The starting design is a 78-residue minibinder that rests two helices and their connecting loop against a DUF732 domain-containing protein from Mycobacterium sp. 1245111.1.

Target sequence: MGATLTAIALQGLLWFSTPTAHADPIDDRFLAALQSRQITYKSAEAAIAAAHQVCTELGEGRTKADVAQEVIDRSGLDPYHAGYFVGASVGAYCPQFSD

Starting design: SEDEEILDAVEFIAKYFNPKELIKFIIIILKAKKKKKKKKKLKKLARKLEKLIRKNTKKGKEFRRMLRRALRAVLRAA

Backbone model:
Amino acid sequence: MGATLTAIALQGLLWFSTPTAHADPIDDRFLAALQSRQITYKSAEAAIAAAHQVCTELGEGRTKADVAQEVIDRSGLDPYHAGYFVGASVGAYCPQFSD
Amino acid sequence: SEDEEILDAVEFIAKYFNPKELIKFIIIILKAKKKKKKKKKLKKLARKLEKLIRKNTKKGKEFRRMLRRALRAVLRAA
């Protein structure tokens, strides 16, 4: 009983759990776009979560310039990297907000 | 160089930002590159760039090329 739990722990036992994000092709392309500009992030999950937050804020009616300023404030990215982040987020996850 | 990175980023975000938002954010980028006491020169350059963006009726790649050239000139003058 106990030994099987250890061996199977990697099954995502605690996979009671919601499905975890495996490499989604969209996520891979998004992260590759950030890496191509040497934009650093704490983790892939944090970068992806921040990208979805960009889309949520745009859906609430905020402008891309205001959302990009907030990215600057939260992440400390240079403004041009923050603008790139917003553009990449829109392109990957919420292209309906492209103008 | 940093100028080239700025140019690449702005050309990219022009795909997603409408002209009003694009101008607003370019001003943010330029302010971060220059100290506040150079605001008069920056203001003149930003107005020139704004006029070019508003005048443009083309979309896509041709607009982004024009924007890149105009912004390069602003960065060199700043």

The binder's first helix runs along the target's Tyr80, Gly83, Tyr84 and Gly87. Its loop lies by the target's Lys64 and Asp99, and its second helix covers target residues from Thr63 to Pro79. All structures, and all verdicts on whether binding rises, falls or holds, are computed rather than measured. Each trial mutates the running best, which begins as this design.

Problem 1. Claim: the Y16R+E21H+I29V variant is predicted to bind better than the running best. Agree or disagree?

Solution. Disagree; predicted binding is far worse. Binder Tyr16 lies over target Gly87, Val90 and Gly91, Glu21 meets target Thr63 and Lys64, and Ile29 touches target Pro79 and Tyr80. The variant cannot be placed reliably. Trading a flat ring for a flexible cation may hurt, but the three effects cannot be separated.

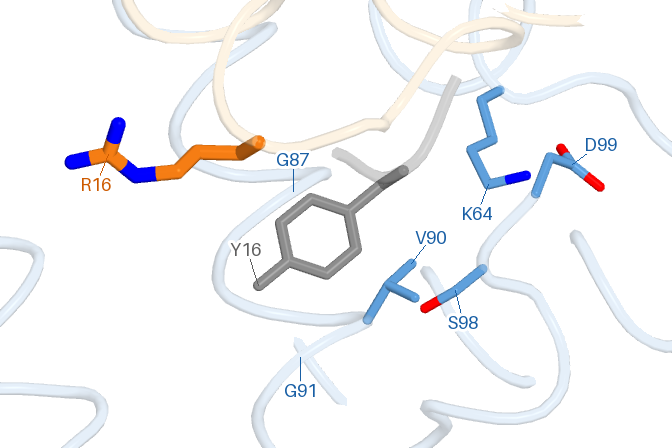
Y16R overlaid on the earlier pose near target Lys64, Gly87, Val90 and Gly91, with the old side chain gray, the new one orange and target residues blue. Here and below, any dashes link polar atoms that lie close in one sampled model; the discussion ignores those that don't recur across predictions.

Problem 2. Quick question: does D8E+F17W+I28R improve predicted binding?

Solution. No, it drops sharply, and the binding arrangement becomes uncertain. The mutations lengthen the binder's salt-bridge partner for target Arg37, enlarge the ring against target Lys64 and Val86, and put a charge where binder Ile28 meets target Pro79. Any could be responsible.

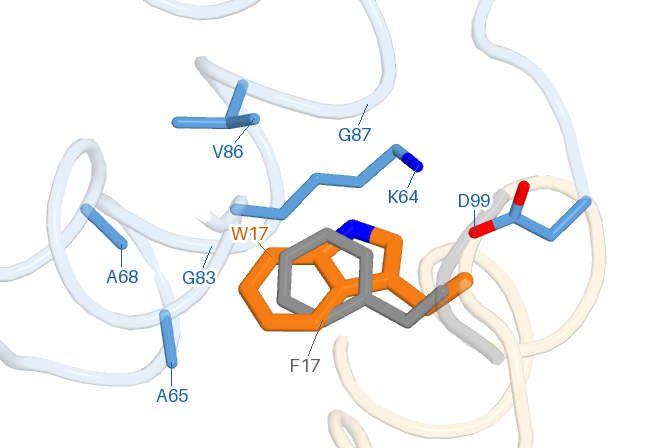
F17W near target Lys64, Val86 and Gly87.

Problem 3. What is your best estimate: does E5A+A9G strengthen, weaken or preserve binding?

Solution. It weakens it greatly, by this estimate. Binder Glu5 and Ala9 both touch target Tyr80, and Glu5 also hydrogen-bonds to it. No dependable pose emerges once both are trimmed. Glycine may additionally loosen the first helix.

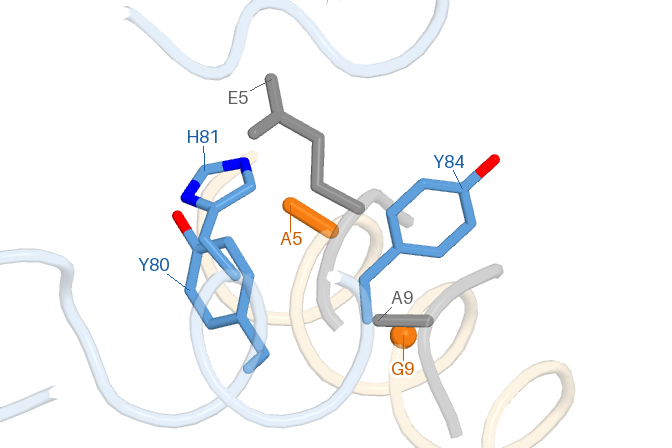
E5A+A9G beside target Tyr80, His81 and Tyr84.

Problem 4. Is E5L+N18Q expected to increase affinity?

Solution. No; a large decrease is expected. Leucine cannot make binder Glu5's hydrogen bond to target Tyr80, and glutamine lengthens the loop residue touching target Asp99. With the variant's placement unresolved, the cause stays open.

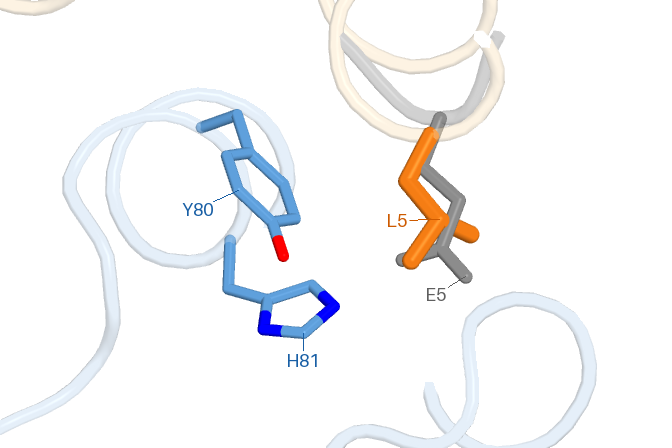
E5L beside target Tyr80 and His81.

Problem 5. Is the E21R variant predicted to bind more strongly?

Solution. No, it appears to bind far more weakly, with no convincing docked arrangement. Binder Glu21 touches target Thr63 and Lys64 and hydrogen-bonds to the Lys64 backbone. Arginine would relieve a repulsion from target Asp99, but it probably forfeits that bond and sets a positive charge beside the lysine.

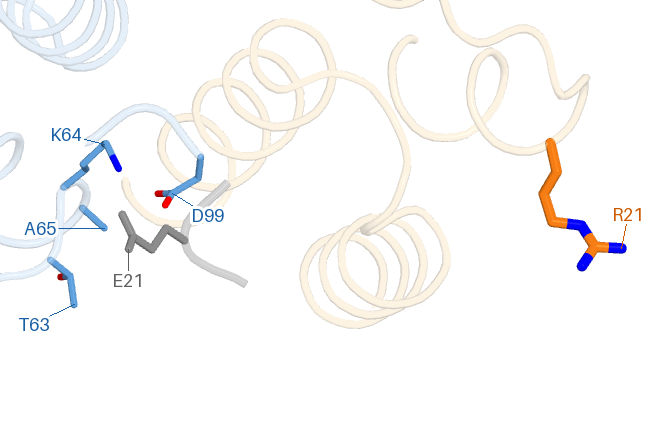
E21R overlaid on the earlier pose near target Thr63, Lys64 and Asp99.

Problem 6. Claim: E5A+N18S+A32H improves on the running best in predicted binding. Agree or disagree?

Solution. Agree, it is predicted to bind better and becomes the running best. Binder Ala5 touches target Tyr80 without the old hydrogen bond, Ser18 still meets target Asp99, and His32 offers target Pro79 a ring in place of a methyl group. Elsewhere, binder Glu21 no longer sits close to the like-charged Asp99, while Tyr16 loses target Val90 and Asp8 keeps only its salt bridge to target Arg37. No single mutation can be credited, but E5A's presence here casts suspicion on A9G in trial 3.

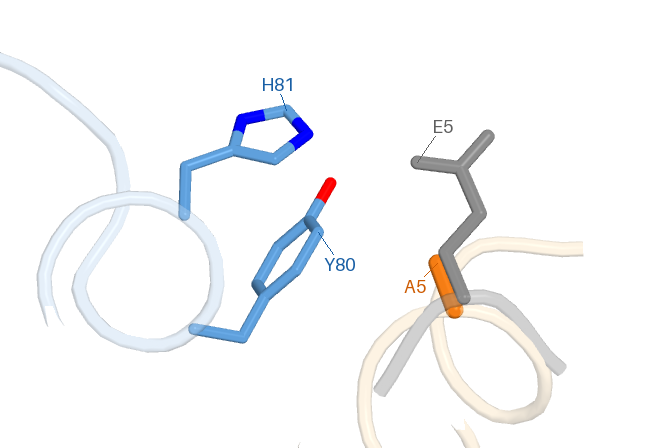
E5A beside target Tyr80 and His81.

Problem 7. Does I13V+Y16E+F17I make the binder bind better in the prediction?

Solution. No, modelled binding is much worse, and the pose is indeterminate. Binder Ile13 covers target Gly83, Tyr16 covers target Gly87 and Gly91, and Phe17 meets target Lys64 and Val86. Shrinking all three, with the loss of two rings, plausibly strips too much from one continuous patch.

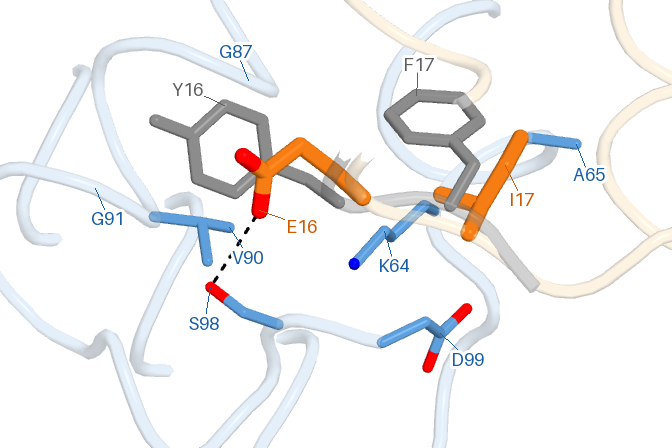
Y16E+F17I near target Lys64, Gly87, Val90 and Gly91.

Problem 8. Would you estimate that A9L strengthens, weakens or preserves binding?

Solution. It weakens it considerably, by this estimate. Binder Ala9 touches only target Tyr80, whereas leucine also reaches Gly83 and Tyr84. However, binder Glu2 loses target Tyr80 and Ile13 loses target Gly83. The larger side chain seems to wedge its neighbours away, so extra contact at one position need not help the whole interface.

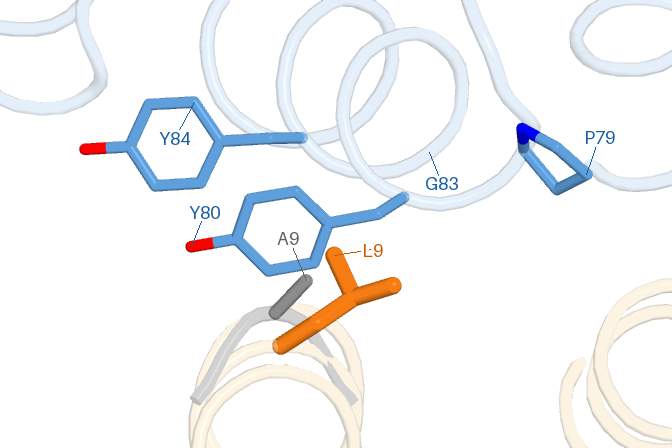
A9L among target Pro79, Tyr80, Gly83 and Tyr84.

Problem 9. Should we expect higher affinity from D8K+A9W?

Solution. No; a steep decrease is expected, and the variant finds no trustworthy placement. Lysine turns binder Asp8's attraction to target Arg37 into a likely repulsion. Tryptophan brings still more bulk than leucine to the position against target Tyr80. Either could be enough.

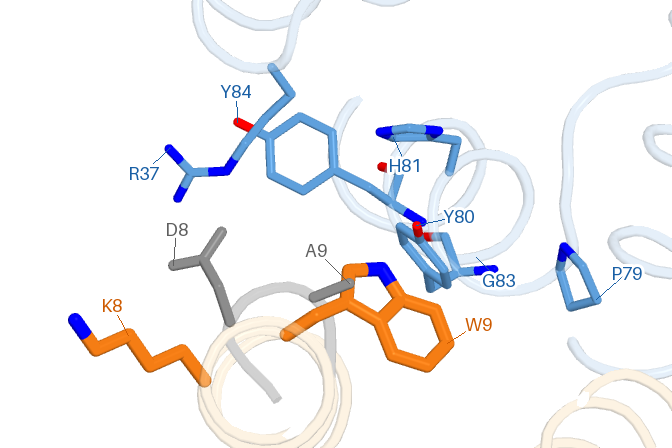
D8K+A9W near target Arg37, Tyr80 and Tyr84.

Problem 10. Is I13K+E21R predicted to give stronger binding?

Solution. No, it appears far weaker, and how it docks is unclear. In the running best, binder Glu21 also forms a salt bridge with target Lys64, which arginine cannot make. Lysine replaces the nonpolar Ile13 over target Gly83. Since E21R alone was costly earlier, this says little about I13K.

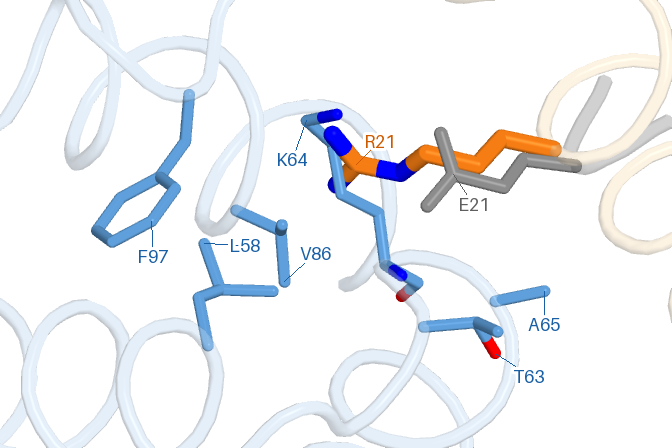
E21R overlaid on the earlier pose near target Thr63, Lys64 and Ala65.

Problem 11. Claim: the F12W variant is a better predicted binder than the running best. Agree or disagree?

Solution. Disagree; it is predicted to bind much worse. Tryptophan touches the same target residues as binder Phe12: Tyr84, Gly87 and Ala88. Elsewhere, binder Ser18 gains a backbone hydrogen bond with target Asp99 and Ile28 gains contact with target Pro79, while Glu21 comes unfavorably close to Asp99. The larger ring may shift the fit, but these contacts do not explain so large a loss.

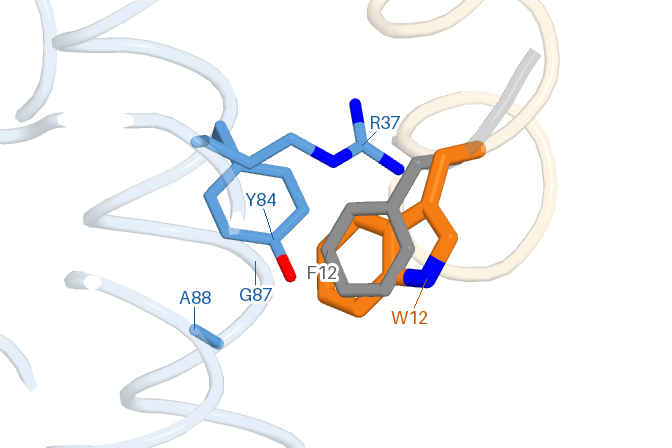
F12W against target Tyr84, Gly87 and Ala88.

Problem 12. Quick question: does E2N+K15R raise predicted binding?

Solution. No, it stays about the same, and the running best is unchanged. Asparagine removes binder Glu2's repulsion from target Asp78 and exchanges packing against target Tyr80 for a hydrogen bond. Binder position 15 only grazes target Asp99 with either side chain. These may be offsetting or simply minor changes.

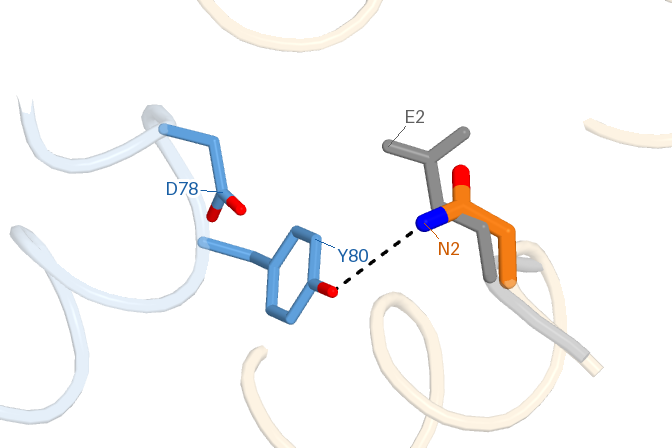
E2N beside target Asp78 and Tyr80.

Problem 13. By your best estimate, does I6Y+F17V strengthen, weaken or preserve binding?

Solution. It weakens it severely, by this estimate. Tyrosine enlarges binder Ile6 against target Tyr80, while valine removes the ring that meets target Lys64 and Val86. Crowding at one site and a gap at the other are both plausible, though the pose is too uncertain to show either.

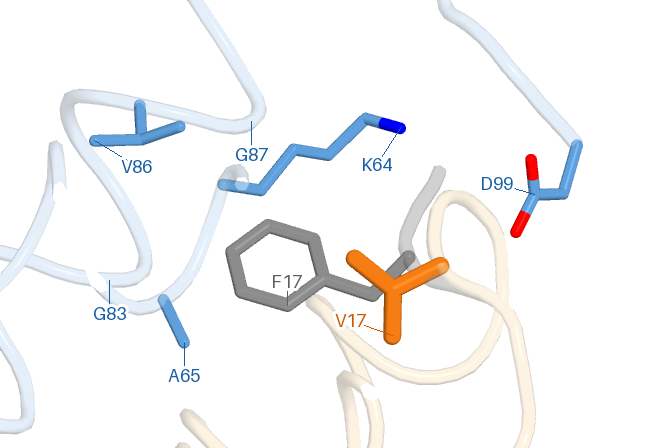
F17V near target Lys64, Val86 and Gly87.

Problem 14. Is A5Y+D8W+F12Q expected to increase affinity for the target?

Solution. No; a large decrease is expected, with no well-defined complex. The binder gains bulk beside target Tyr80, loses the acid that pairs with target Arg37, and swaps its ring over target Tyr84, Gly87 and Ala88 for a polar amide. The blame cannot be apportioned.

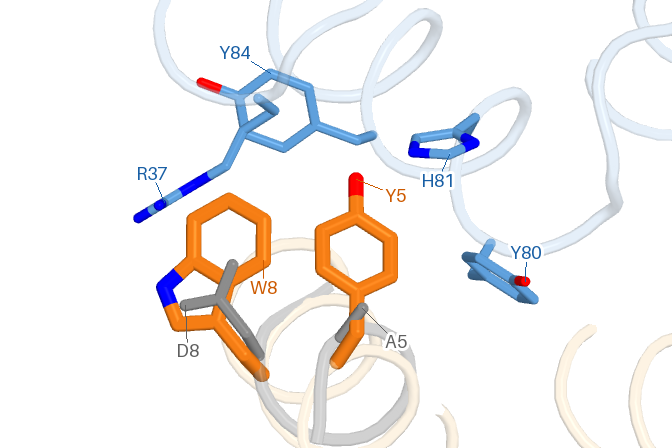
A5Y+D8W near target Arg37, Tyr80 and Tyr84.

Problem 15. Is the Y16N variant predicted to bind the target more strongly?

Solution. No, it appears to bind far more weakly and cannot be positioned with confidence. Binder Tyr16 covers target Gly87 and Gly91 and makes hydrogen bonds, through backbone atoms, with target Lys64 and Asp99. Glycines leave a helix surface open for a flat ring, which asparagine is probably too small and polar to replace. This also fits the losses in variants carrying arginine or glutamate here.

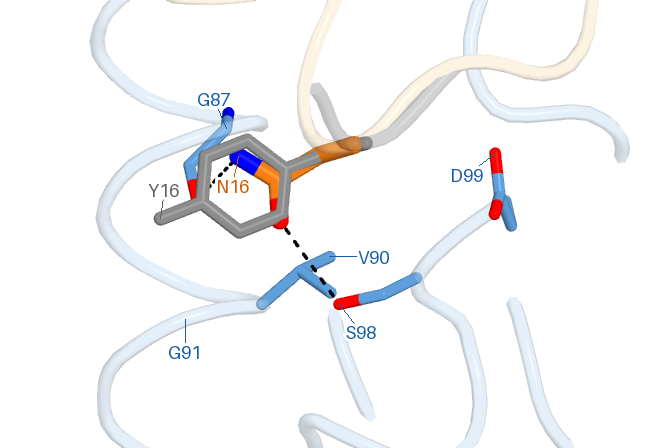
Y16N near target Gly87, Val90, Gly91 and Asp99.

Problem 16. Claim: A5G+F17I+S18T beats the running best in predicted binding. Agree or disagree?

Solution. Disagree; predicted binding is far worse, and no clear pose remains. Glycine removes the binder's methyl group against target Tyr80, and branched side chains enter the loop by target Lys64, Val86 and Asp99. Every variant replacing binder Phe17 has fared badly, though always alongside other mutations.

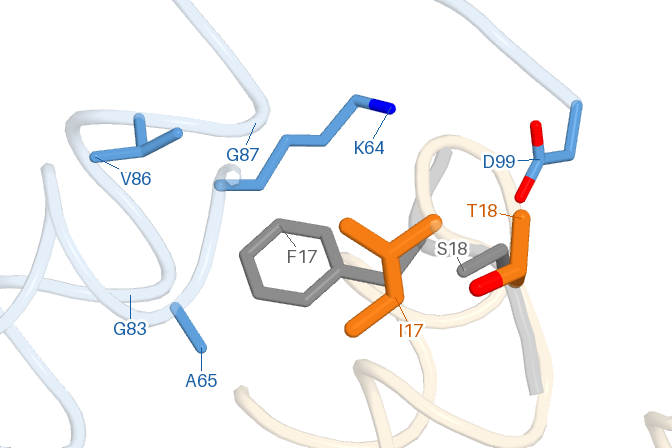
F17I+S18T near target Lys64, Val86 and Asp99.

Problem 17. Does K34A make the binder bind better, as modelled?

Solution. Yes, predicted binding goes up, and K34A joins the running best. Neither lysine nor alanine at this position in the binder's second helix keeps a lasting contact with the target, so contacts do not explain the gain. Alanine may steady the helix or ease repulsion in a lysine-rich stretch.

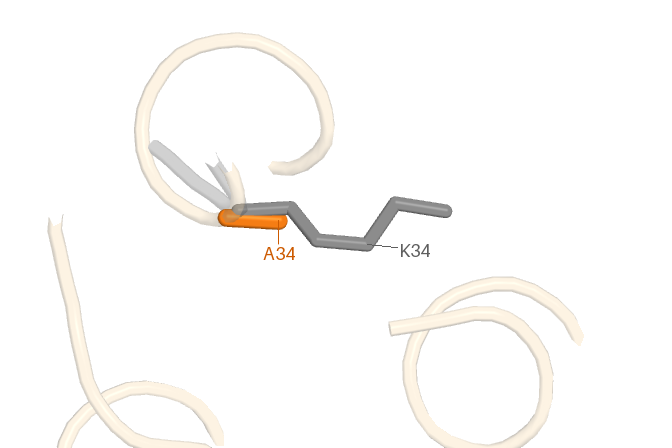
K34A, with no target residue close enough to draw.

Problem 18. What is your estimate for I6F+K24R: stronger, weaker or preserved binding?

Solution. Much weaker, by this estimate. Binder Phe6 still touches target Tyr80. Arg24 keeps target Ala65 but loses Lys24's salt bridge with target Asp66, despite the unchanged charge. Binder Lys33 and Lys59 gain hydrogen bonds to target Tyr80 and the Asp99 backbone, respectively, while Ala5 loses Tyr80 and Phe25 loses target Pro79. This suggests a shifted fit, which either mutation could cause.

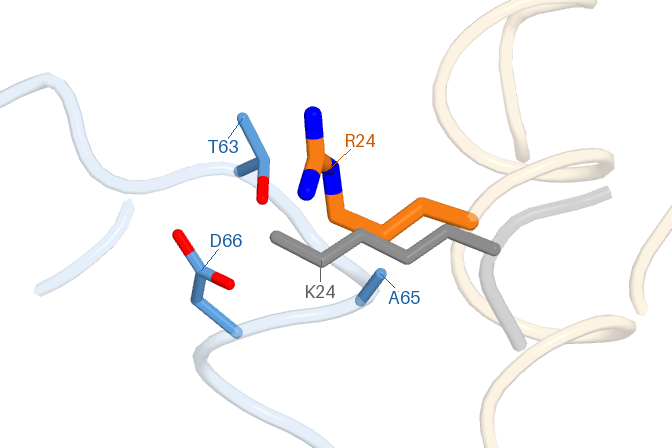
K24R near target Thr63, Ala65 and Asp66.

Problem 19. Is F25L+L49I expected to increase affinity?

Solution. Yes, an increase is expected, and both mutations are carried forward. Binder Phe25 touches target Ala68, Pro79 and Gly83; leucine keeps only Gly83, while binder Ile13 newly reaches target Tyr84. The smaller side chain may let the helices settle more snugly. Binder position 49, in the third helix, has no consistent target contact before or after, but an indirect contribution cannot be excluded.

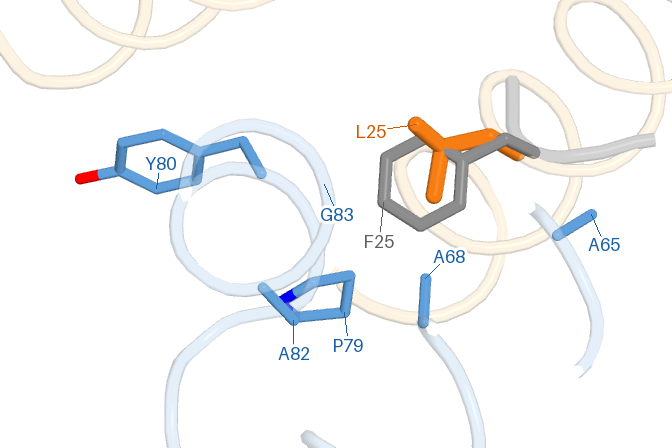
F25L near target Ala68, Pro79 and Gly83.

The overall best design carries E5A+N18S+F25L+A32H+K34A+L49I. Its modelled interface is well defined, and it is predicted to bind far better than the start.

Final design: SEDEAILDAVEFIAKYFSPKELIKLIIIILKHKAKKKKKKKLKKLARKIEKLIRKNTKKGKEFRRMLRRALRAVLRAA

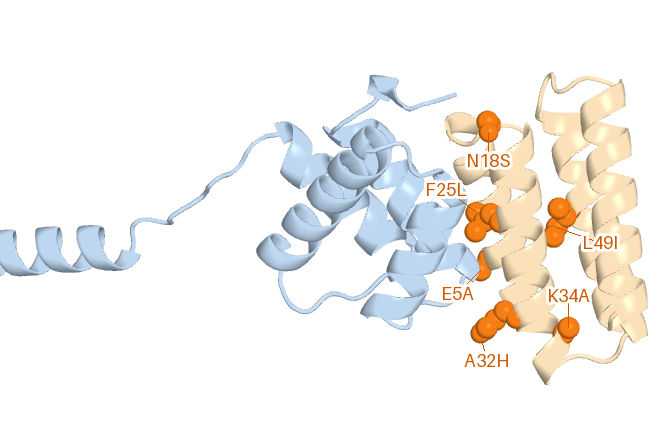
The final complex, with the target pale blue, the binder pale orange and side chains that differ from the start as orange spheres.

The predictions favor a close, largely nonpolar fit along the target helix running from Pro79 to Gly91. Single mutations give the clearest guidance: keep a small alanine at binder position 9 against target Tyr80, phenylalanine at 12 over target Tyr84, Gly87 and Ala88, tyrosine at 16 over target Gly87 and Gly91, and glutamate at 21 beside target Lys64. Away from the interface, alanine is preferred to lysine at 34.

Evidence from combined mutations is less direct. It supports binder Ala5 and Ile6 at target Tyr80, Ile13 and Leu25 at target Gly83, Phe17 at target Lys64 and Val86, Ser18 at target Asp99, and His32 at target Pro79. It is also consistent with keeping the salt bridge from binder Lys24 to target Asp66.

The predictions argue against extra bulk at binder positions 9 and 12, giving up the ring at 16, a positive charge at 21, and probably glycine in the first helix. They favor side chains sized to let their neighbours sit well, even when a larger one would touch more of the target.